# A nanobody against a Micromonosporaceae membrane protein

The starting design is a 119-residue nanobody (VHH) that lies across the strands of a membrane protein from Micromonosporaceae, with CDR3 reaching a neighbouring loop and helix. Nothing here is measured in a lab: the structures are predictions, and each effect is judged by how the modelled interface ranks.

Target, possibly one domain of the protein: MILLTFAIVQAGLFYFAQSIALGAATQGVSAGRGYQADAAAGQRRASNFLNSVGVGLDDPQVTVIRTATEIRVTVTGHAVSVLPGLTWTVTKTAHGPIERPTTP

Starting design: EVQLVESGGGVVQPGGSLRLSCAASGFTISYKLLYWYRQAAGIERELIAYITPEGDAVYVDSVKGRFTISRDNSENTMYLQMNSLRAEDTGLYYCATSRWRRGRIEPVWGQGTLVTVSS

Predicted complex (target, then binder):
Amino acid sequence: MILLTFAIVQAGLFYFAQSIALGAATQGVSAGRGYQADAAAGQRRASNFLNSVGVGLDDPQVTVIRTATEIRVTVTGHAVSVLPGLTWTVTKTAHGPIERPTTP
Amino acid sequence: EVQLVESGGGVVQPGGSLRLSCAASGFTISYKLLYWYRQAAGIERELIAYITPEGDAVYVDSVKGRFTISRDNSENTMYLQMNSLRAEDTGLYYCATSRWRRGRIEPVWGQGTLVTVSS
């Protein structure tokens, strides 16, 4: 009974961590896809999102690759674990096209 | 104490190969994003590859197809296999990761290992 309760709680914490990671990645894409933006803008927005949430995703890492045509933001971290000795890794990636000015 | 130590750099002819190692201590690499950066003279460090905890690798275009990043979680070590080396690959190669401290993502760098590609 107690183990099943921990398993249900752990599943909820894992889902919550996934949502935070994806939210941060999406924020990074939104900030970094601007025509004159850079990878650092995406990094800052994703990091600020993670800081404002403040819980639910431990040891987050944010990686941004921006090419001429797209931006990719990868966020990884761990869900909070109620099971000692276990680590629940979350990785989410968001993509977006680089915003282009209107040209003929 | 969290530490990354690179090794395996050296002098190699164009078209040659090198394998760099990055040994981690003070933490397990099992669930971390790990990065390789390089720095040529007069240029800022540039990200060239990273590997996810799941083992998925991403490369910048200039090294794709020539470099292979890998991880060995049992040895707590990351590797960069560099093939078909060119003169423009010369530089200091750094492994890196990051950690969350005091509400900020804080970088962790190794000391760098020098790779020289010359004929």

Numbering is sequential along each chain, with no antibody scheme. In the binder's CDR1, Tyr31 rests on target His78 and Thr87, Lys32 forms a salt bridge with target Asp59, Leu33 meets target Gln61 and Thr76, and Tyr35 hydrogen-bonds to target Thr63. CDR2 covers a threonine-rich surface, while Trp100 of CDR3 lies against target Leu50, Asn51, Asp59 and Pro60. Each step mutates the binder, starting from the best design so far, and is compared with that design.

## The loops around the threonine-rich strands

Step 1 is Pro53Gln, and the variant ranks better. Binder Pro53 touches only target Thr89, whereas glutamine keeps that contact and also reaches target Thr76, forming a hydrogen bond. An amide suits a hydroxyl-bearing surface, which may outweigh the packing lost by binder Lys32 and Leu33. Gln53 is carried forward.

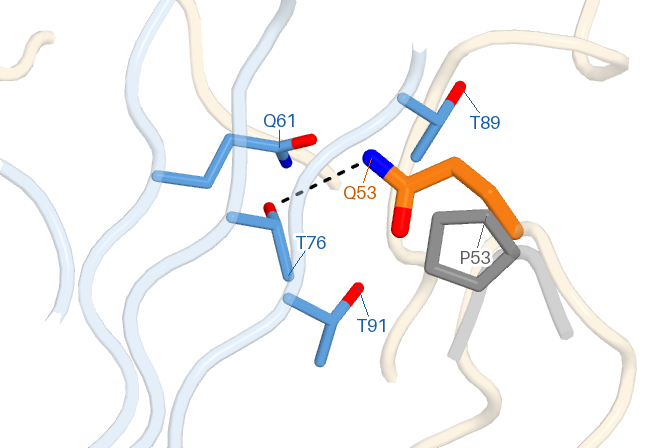
Pro53Gln, with the old side chain gray, the new one orange, and target Gln61, Thr76, Thr89 and Thr91 blue. Only one of the repeated predictions is pictured each time, with dashes for its possible hydrogen bonds; the description keeps to bonds found in a majority of the models.

Step 2, Thr52Ile, ranks worse and is dropped. Binder Thr52 has no steady partner, and isoleucine only grazes target Thr74 and Thr91. Binder Leu33 regains its packing, but Gln53 and Glu54 lose their hydrogen bonds to target Thr76 and Thr91, respectively. In this background, the extra bulk seems to unsettle its neighbours.

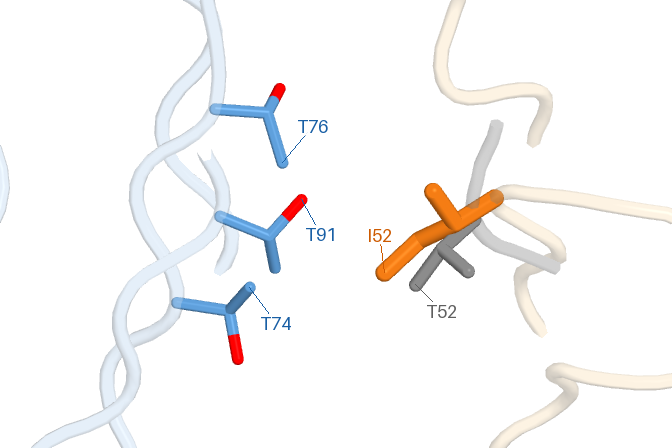
Thr52Ile beside target Thr74, Thr76 and Thr91.

With Tyr31Phe in step 3, the ranking is about the same. Either ring lies against target His78 and Thr87, and the backbone hydrogen bond to His78 remains. The hydroxyl appears dispensable, but removing it brings no gain, so Tyr31 stays.

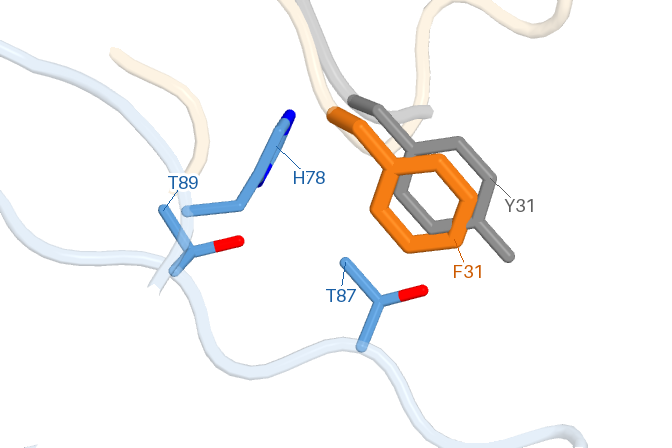
Tyr31Phe with target His78, Thr87 and Thr89.

Step 4 combines Thr52Ile + Ile105Asn and scores below the best design so far. Binder Ile52 now touches target Thr91. Asn105 replaces packing against target Val62 with hydrogen bonds to target Gln43 and the backbone of target Pro60 and Val62. As in step 2, binder Gln53 lets go of target Thr76. Since Thr52Ile alone also ranks worse, the asparagine's share is unclear.

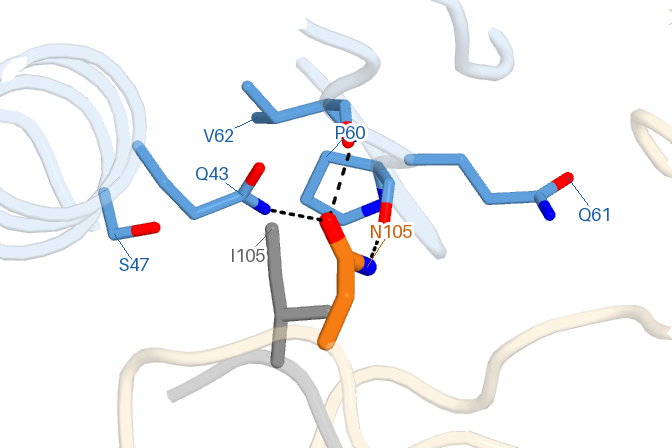
Ile105Asn among target Gln43, Ser47, Pro60, Gln61 and Val62.

## The centre of the strand surface

In step 5, Leu33Phe + Tyr50Ser, the modelled interface deteriorates sharply. Beforehand, the backbone of binder Leu33 hydrogen-bonds to target Gln61, and Tyr50 covers target Thr63 and Ile65 while bonding to target Thr74. The variant cannot be placed reliably, so there are no new contacts to read. Added bulk, a missing tyrosine ring, or both could be responsible.

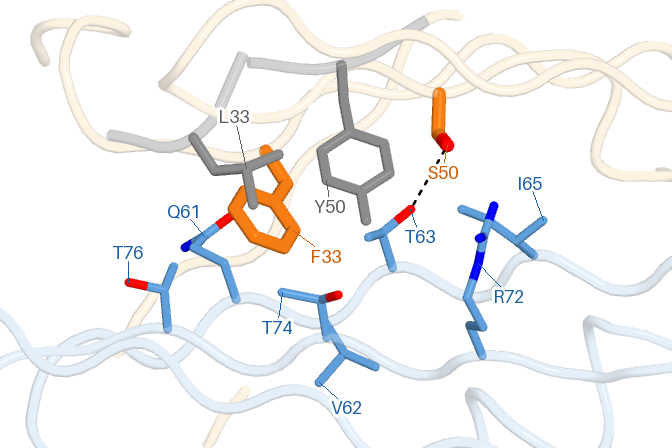
Leu33Phe + Tyr50Ser with target Gln61, Thr63, Ile65, Thr74 and Thr76.

Lys32Gly + Tyr35His, step 6, ranks far worse, and its position on the target is uncertain. Glycine removes the charge that pairs with target Asp59 and may loosen the loop. Histidine offers a shorter, different ring toward target Thr63. The two effects cannot be separated.

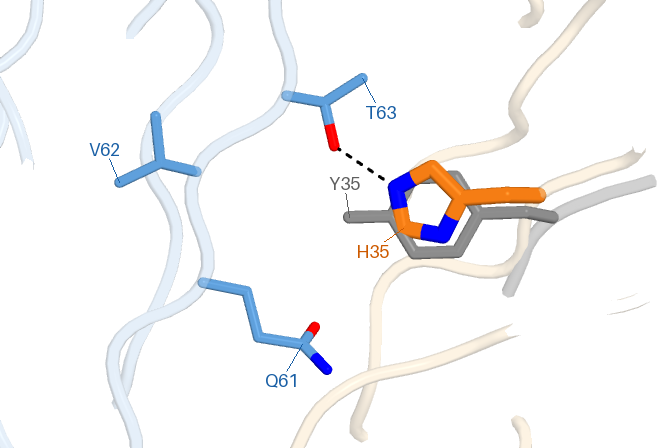
Tyr35His near target Gln61, Val62 and Thr63.

Step 7 makes the single mutation Leu33His, which scores far below the best design so far. Leucine's only steady contact here is its backbone hydrogen bond to target Gln61, yet histidine leaves no dependable docking arrangement. The contacts do not explain this, though a rigid polar ring may fit the space poorly.

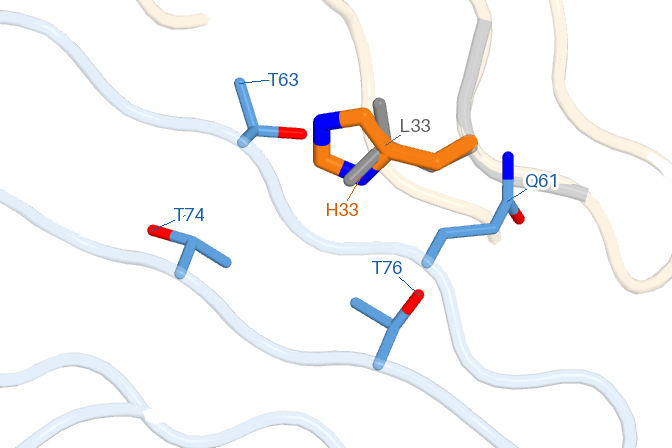
Leu33His, laid onto the earlier design's pose, with target Gln61, Thr63, Thr74 and Thr76.

Val58Glu in step 8 ranks worse. Binder Val58 leans on target Arg72, and glutamate, despite its complementary charge, hardly reaches it. Binder Tyr50 also loses its hydrogen bond to target Thr74. Placing opposite charges near each other does not guarantee a salt bridge.

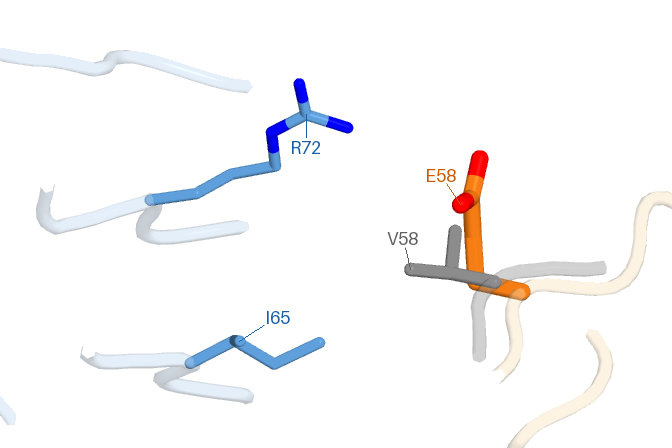
Val58Glu beside target Ile65 and Arg72.

Step 9 introduces Tyr35Val, and the modelled interface improves. Tyrosine packs against and hydrogen-bonds to target Thr63, which valine merely brushes. Elsewhere, binder Leu33, Tyr50 and Val60 gain packing against target Thr63, Thr74 and Ile65, respectively. Binder Gln53 loses its hydrogen bond to target Thr76, and Ile105 leaves target Gln61 and Val62. The smaller residue plausibly lets its neighbours settle onto the strands. Val35 joins Gln53 in the best design so far.

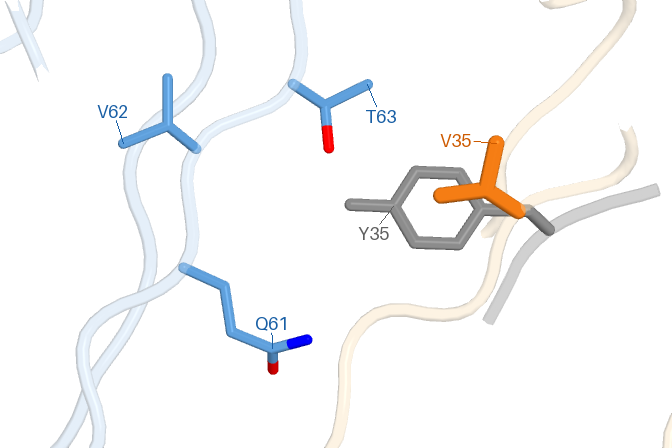
Tyr35Val with target Gln61, Val62 and Thr63.

## The CDR3 and CDR2 flanks

For Arg99Lys, step 10, the ranking is worse. Both side chains are positive, and both make only glancing contact with target Asp59. The losses lie further along CDR3: Trp100 leaves target Gly54, and Ile105 loses a backbone hydrogen bond to target Asn51. Arginine may help hold the loop's shape.

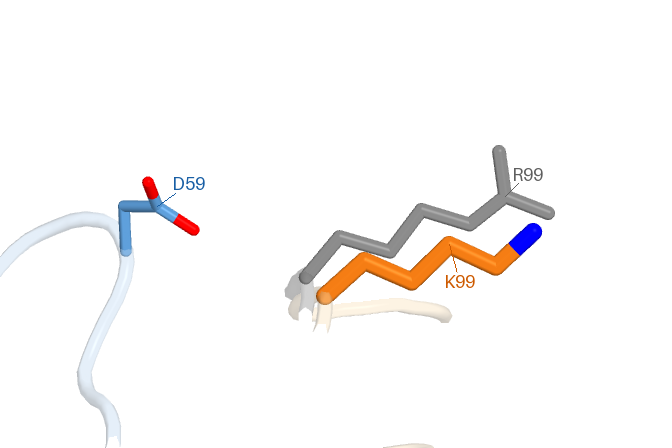
Arg99Lys near target Asp59.

Step 11, Tyr50Glu + Val58Pro, ranks far worse. Glutamate hydrogen-bonds to target Thr63 and Thr74 but lacks the ring's packing against them, while proline keeps valine's contacts with target Ile65 and Arg72. Binder Val60, Trp100 and Ile105 also lose some packing. Burying a charge and constraining the backbone are both plausible costs.

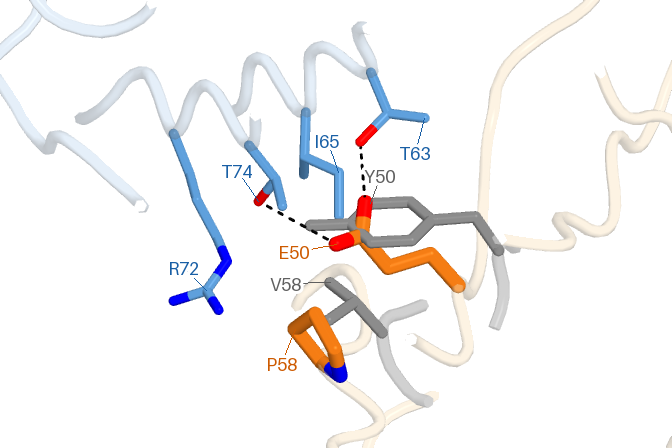
Tyr50Glu + Val58Pro facing target Thr63, Ile65, Arg72 and Thr74.

Step 12 pairs Thr52Ile + Gln53Pro and scores above the best design so far. Binder Ile52 packs against target Thr91, which threonine only skims, and the restored proline keeps glutamine's contacts with target Thr76 and Thr89. Binder Leu33 gains packing with target Gln61, while Val58 leaves target Ile65. Both mutations are kept.

Compare step 2, where Ile52 comes at the cost of the Gln53 hydrogen bond. That bond is already absent after step 9, so there may be less to lose. Whether Pro53, Val35 or both make isoleucine acceptable is unresolved.

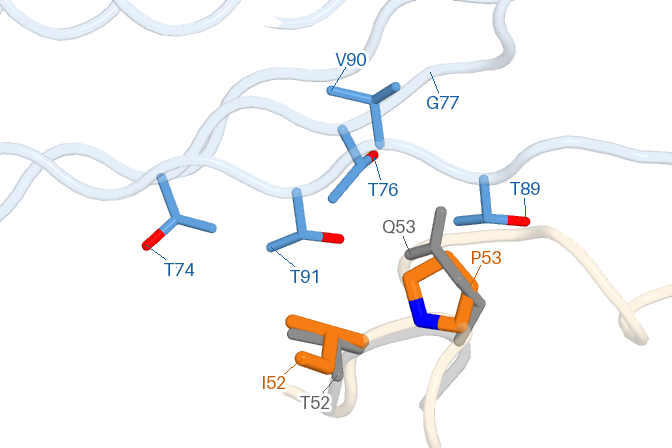
Thr52Ile + Gln53Pro with target Thr74, Thr76, Thr89 and Thr91.

With Tyr50Ser + Ser98Thr in step 13, the modelled interface deteriorates greatly, and no trustworthy placement emerges. Serine is too short to cover target Thr63, Ile65 and Thr74 as tyrosine does, and threonine adds a methyl group where binder Ser98 hydrogen-bonds to target Gln61. Tyr50Ser is shared with step 5, which makes it a suspect without isolating it.

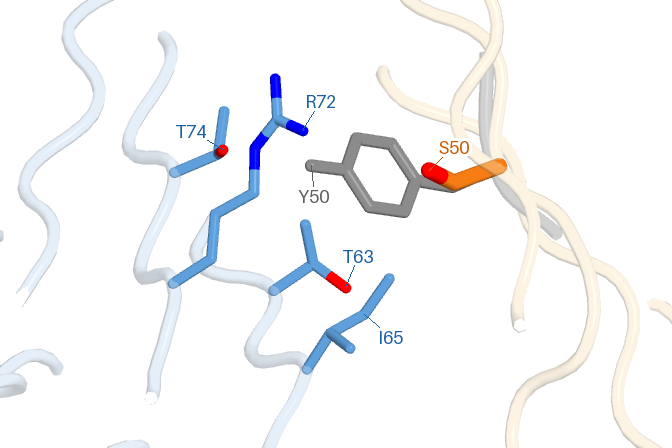
Tyr50Ser, laid onto the earlier design's pose, with target Thr63, Ile65, Arg72 and Thr74.

Step 14 takes Ile105Asn alone, and it ranks worse. Binder Ile105 now lies against target Ser47, Leu50 and Pro60, with its backbone bonded to target Asn51. Asparagine instead touches target Gln61 and hydrogen-bonds to target Gln43 and the backbone of target Pro60 and Val62. Binder Trp100 shifts its contacts, and CDR1 loses some packing. The new polar bonds apparently do not repay the lost hydrophobic fit.

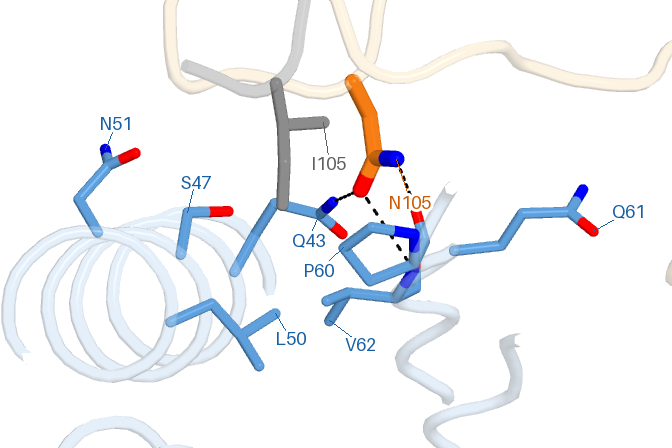
Ile105Asn with target Gln43, Ser47, Leu50, Asn51, Pro60 and Val62.

Tyr50Ser + Val58Asp, step 15, scores far below the best design so far. Aspartate forms a salt bridge with target Arg72 and touches target Ile65. Serine, however, scarcely reaches target Thr63 and Ile65 and has no bond to target Thr74, while binder Tyr31 loses its backbone bond to target His78. The missing ring is the likelier cause, although the pair cannot prove it.

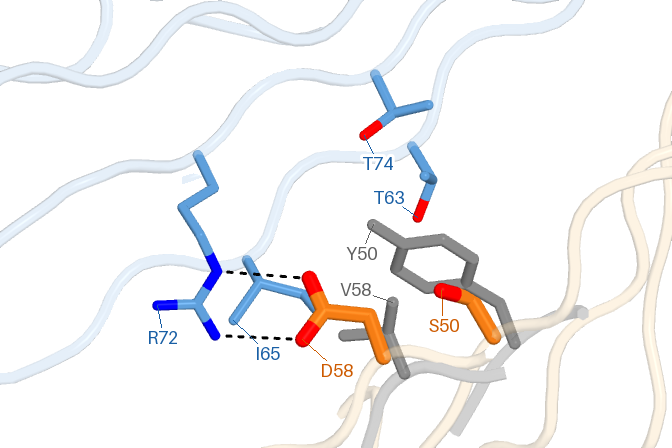
Tyr50Ser + Val58Asp opposite target Thr63, Ile65, Arg72 and Thr74.

## The space between target Gln61, Thr63 and Thr76

Step 16 is Leu33Phe by itself, and it ranks far worse. Binder Leu33 now fits against target Gln61, Thr63 and Thr76 and retains its backbone bond to Gln61. With phenylalanine, the complex has no reliable arrangement. Both residues are hydrophobic, so size or shape probably matters.

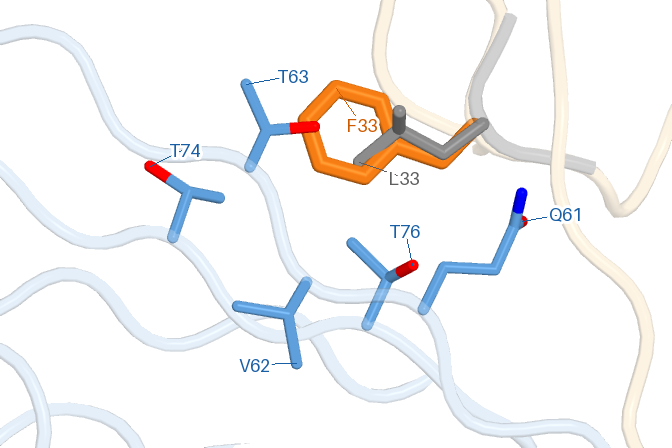
Leu33Phe with target Gln61, Thr63, Thr74 and Thr76.

Under Leu33His in step 17, the modelled interface deteriorates steeply. Histidine keeps the backbone bond, packs against target Gln61, Thr74 and Thr76, and hydrogen-bonds to target Thr63. These contacts do not account for the drop. Together with steps 7 and 16, it suggests that rings suit this position poorly.

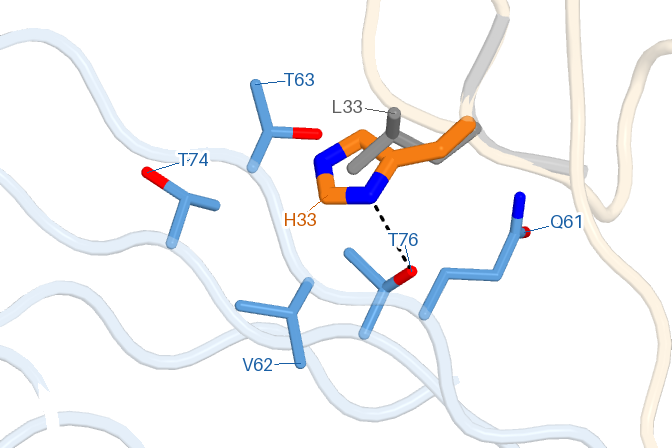
Leu33His among target Gln61, Thr63, Thr74 and Thr76.

Step 18, Leu33Gln + Tyr50Leu, ranks worse. Glutamine adds hydrogen bonds to target Thr63 and Thr76 and to the backbone of target Gln61 and Thr74. Binder Leu50 still covers target Thr63 and Ile65 but loses Thr74, and binder Tyr31, Ile52 and Trp100 also give up contacts. The decline is milder than with a ring at 33 or serine at 50, perhaps because glutamine is flexible and leucine preserves some packing.

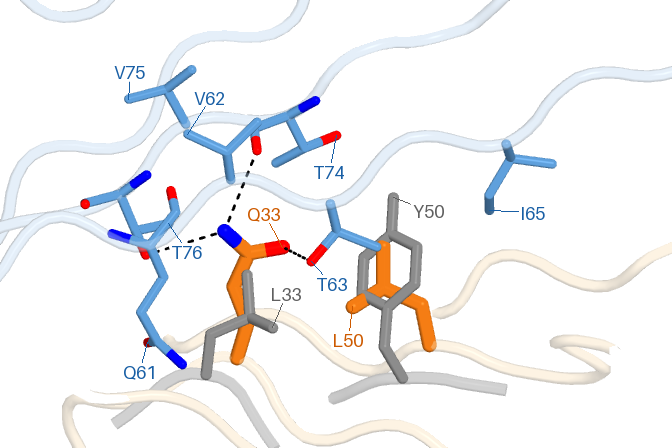
Leu33Gln + Tyr50Leu with target Gln61, Thr63, Ile65, Thr74 and Thr76.

## The whole interface

The best design overall comes from step 12. It differs from the start by Tyr35Val + Thr52Ile, since position 53 has returned to proline. It ranks far better than the start, and its interface is predicted with confidence.

Final design: EVQLVESGGGVVQPGGSLRLSCAASGFTISYKLLVWYRQAAGIERELIAYIIPEGDAVYVDSVKGRFTISRDNSENTMYLQMNSLRAEDTGLYYCATSRWRRGRIEPVWGQGTLVTVSS

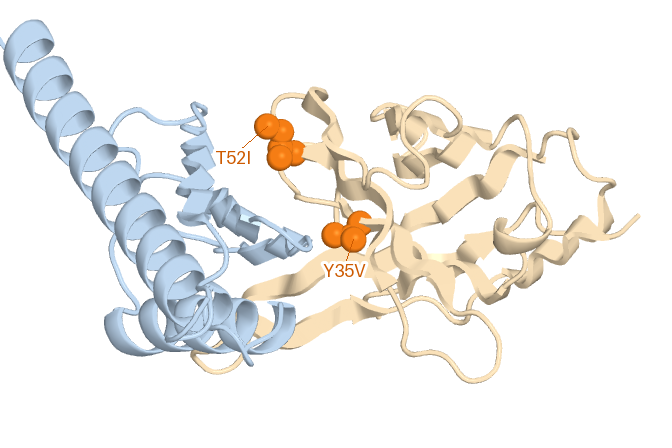
The final complex, with the target pale blue, the binder pale orange, and binder Val35 and Ile52 as orange spheres.

The predictions favor a binder that covers this target's threonine-rich strands with closely fitting, largely nonpolar side chains, probably because threonine offers a methyl group as well as a hydroxyl. At the centre, they favor leucine at binder position 33, tyrosine at 50 over target Thr63, Ile65 and Thr74, and a compact valine at 35. Isoleucine at 52 is favored in the company of Val35 and Pro53.

Around that centre, the preferred binder keeps isoleucine at 105 against the target helix and arginine at 99, while either tyrosine or phenylalanine serves at 31. It also retains Trp100, the Lys32 salt bridge to target Asp59, and hydrogen bonds from Thr97 and Ser98 to target Gln61, though none of these residues is tested alone.

The predictions disfavor rings at binder position 33, glutamate at 58, asparagine at 105, and every tested pair that removes Tyr50. Extra hydrogen bonds or a new salt bridge are not expected to strengthen binding here when they come at the expense of the central packing.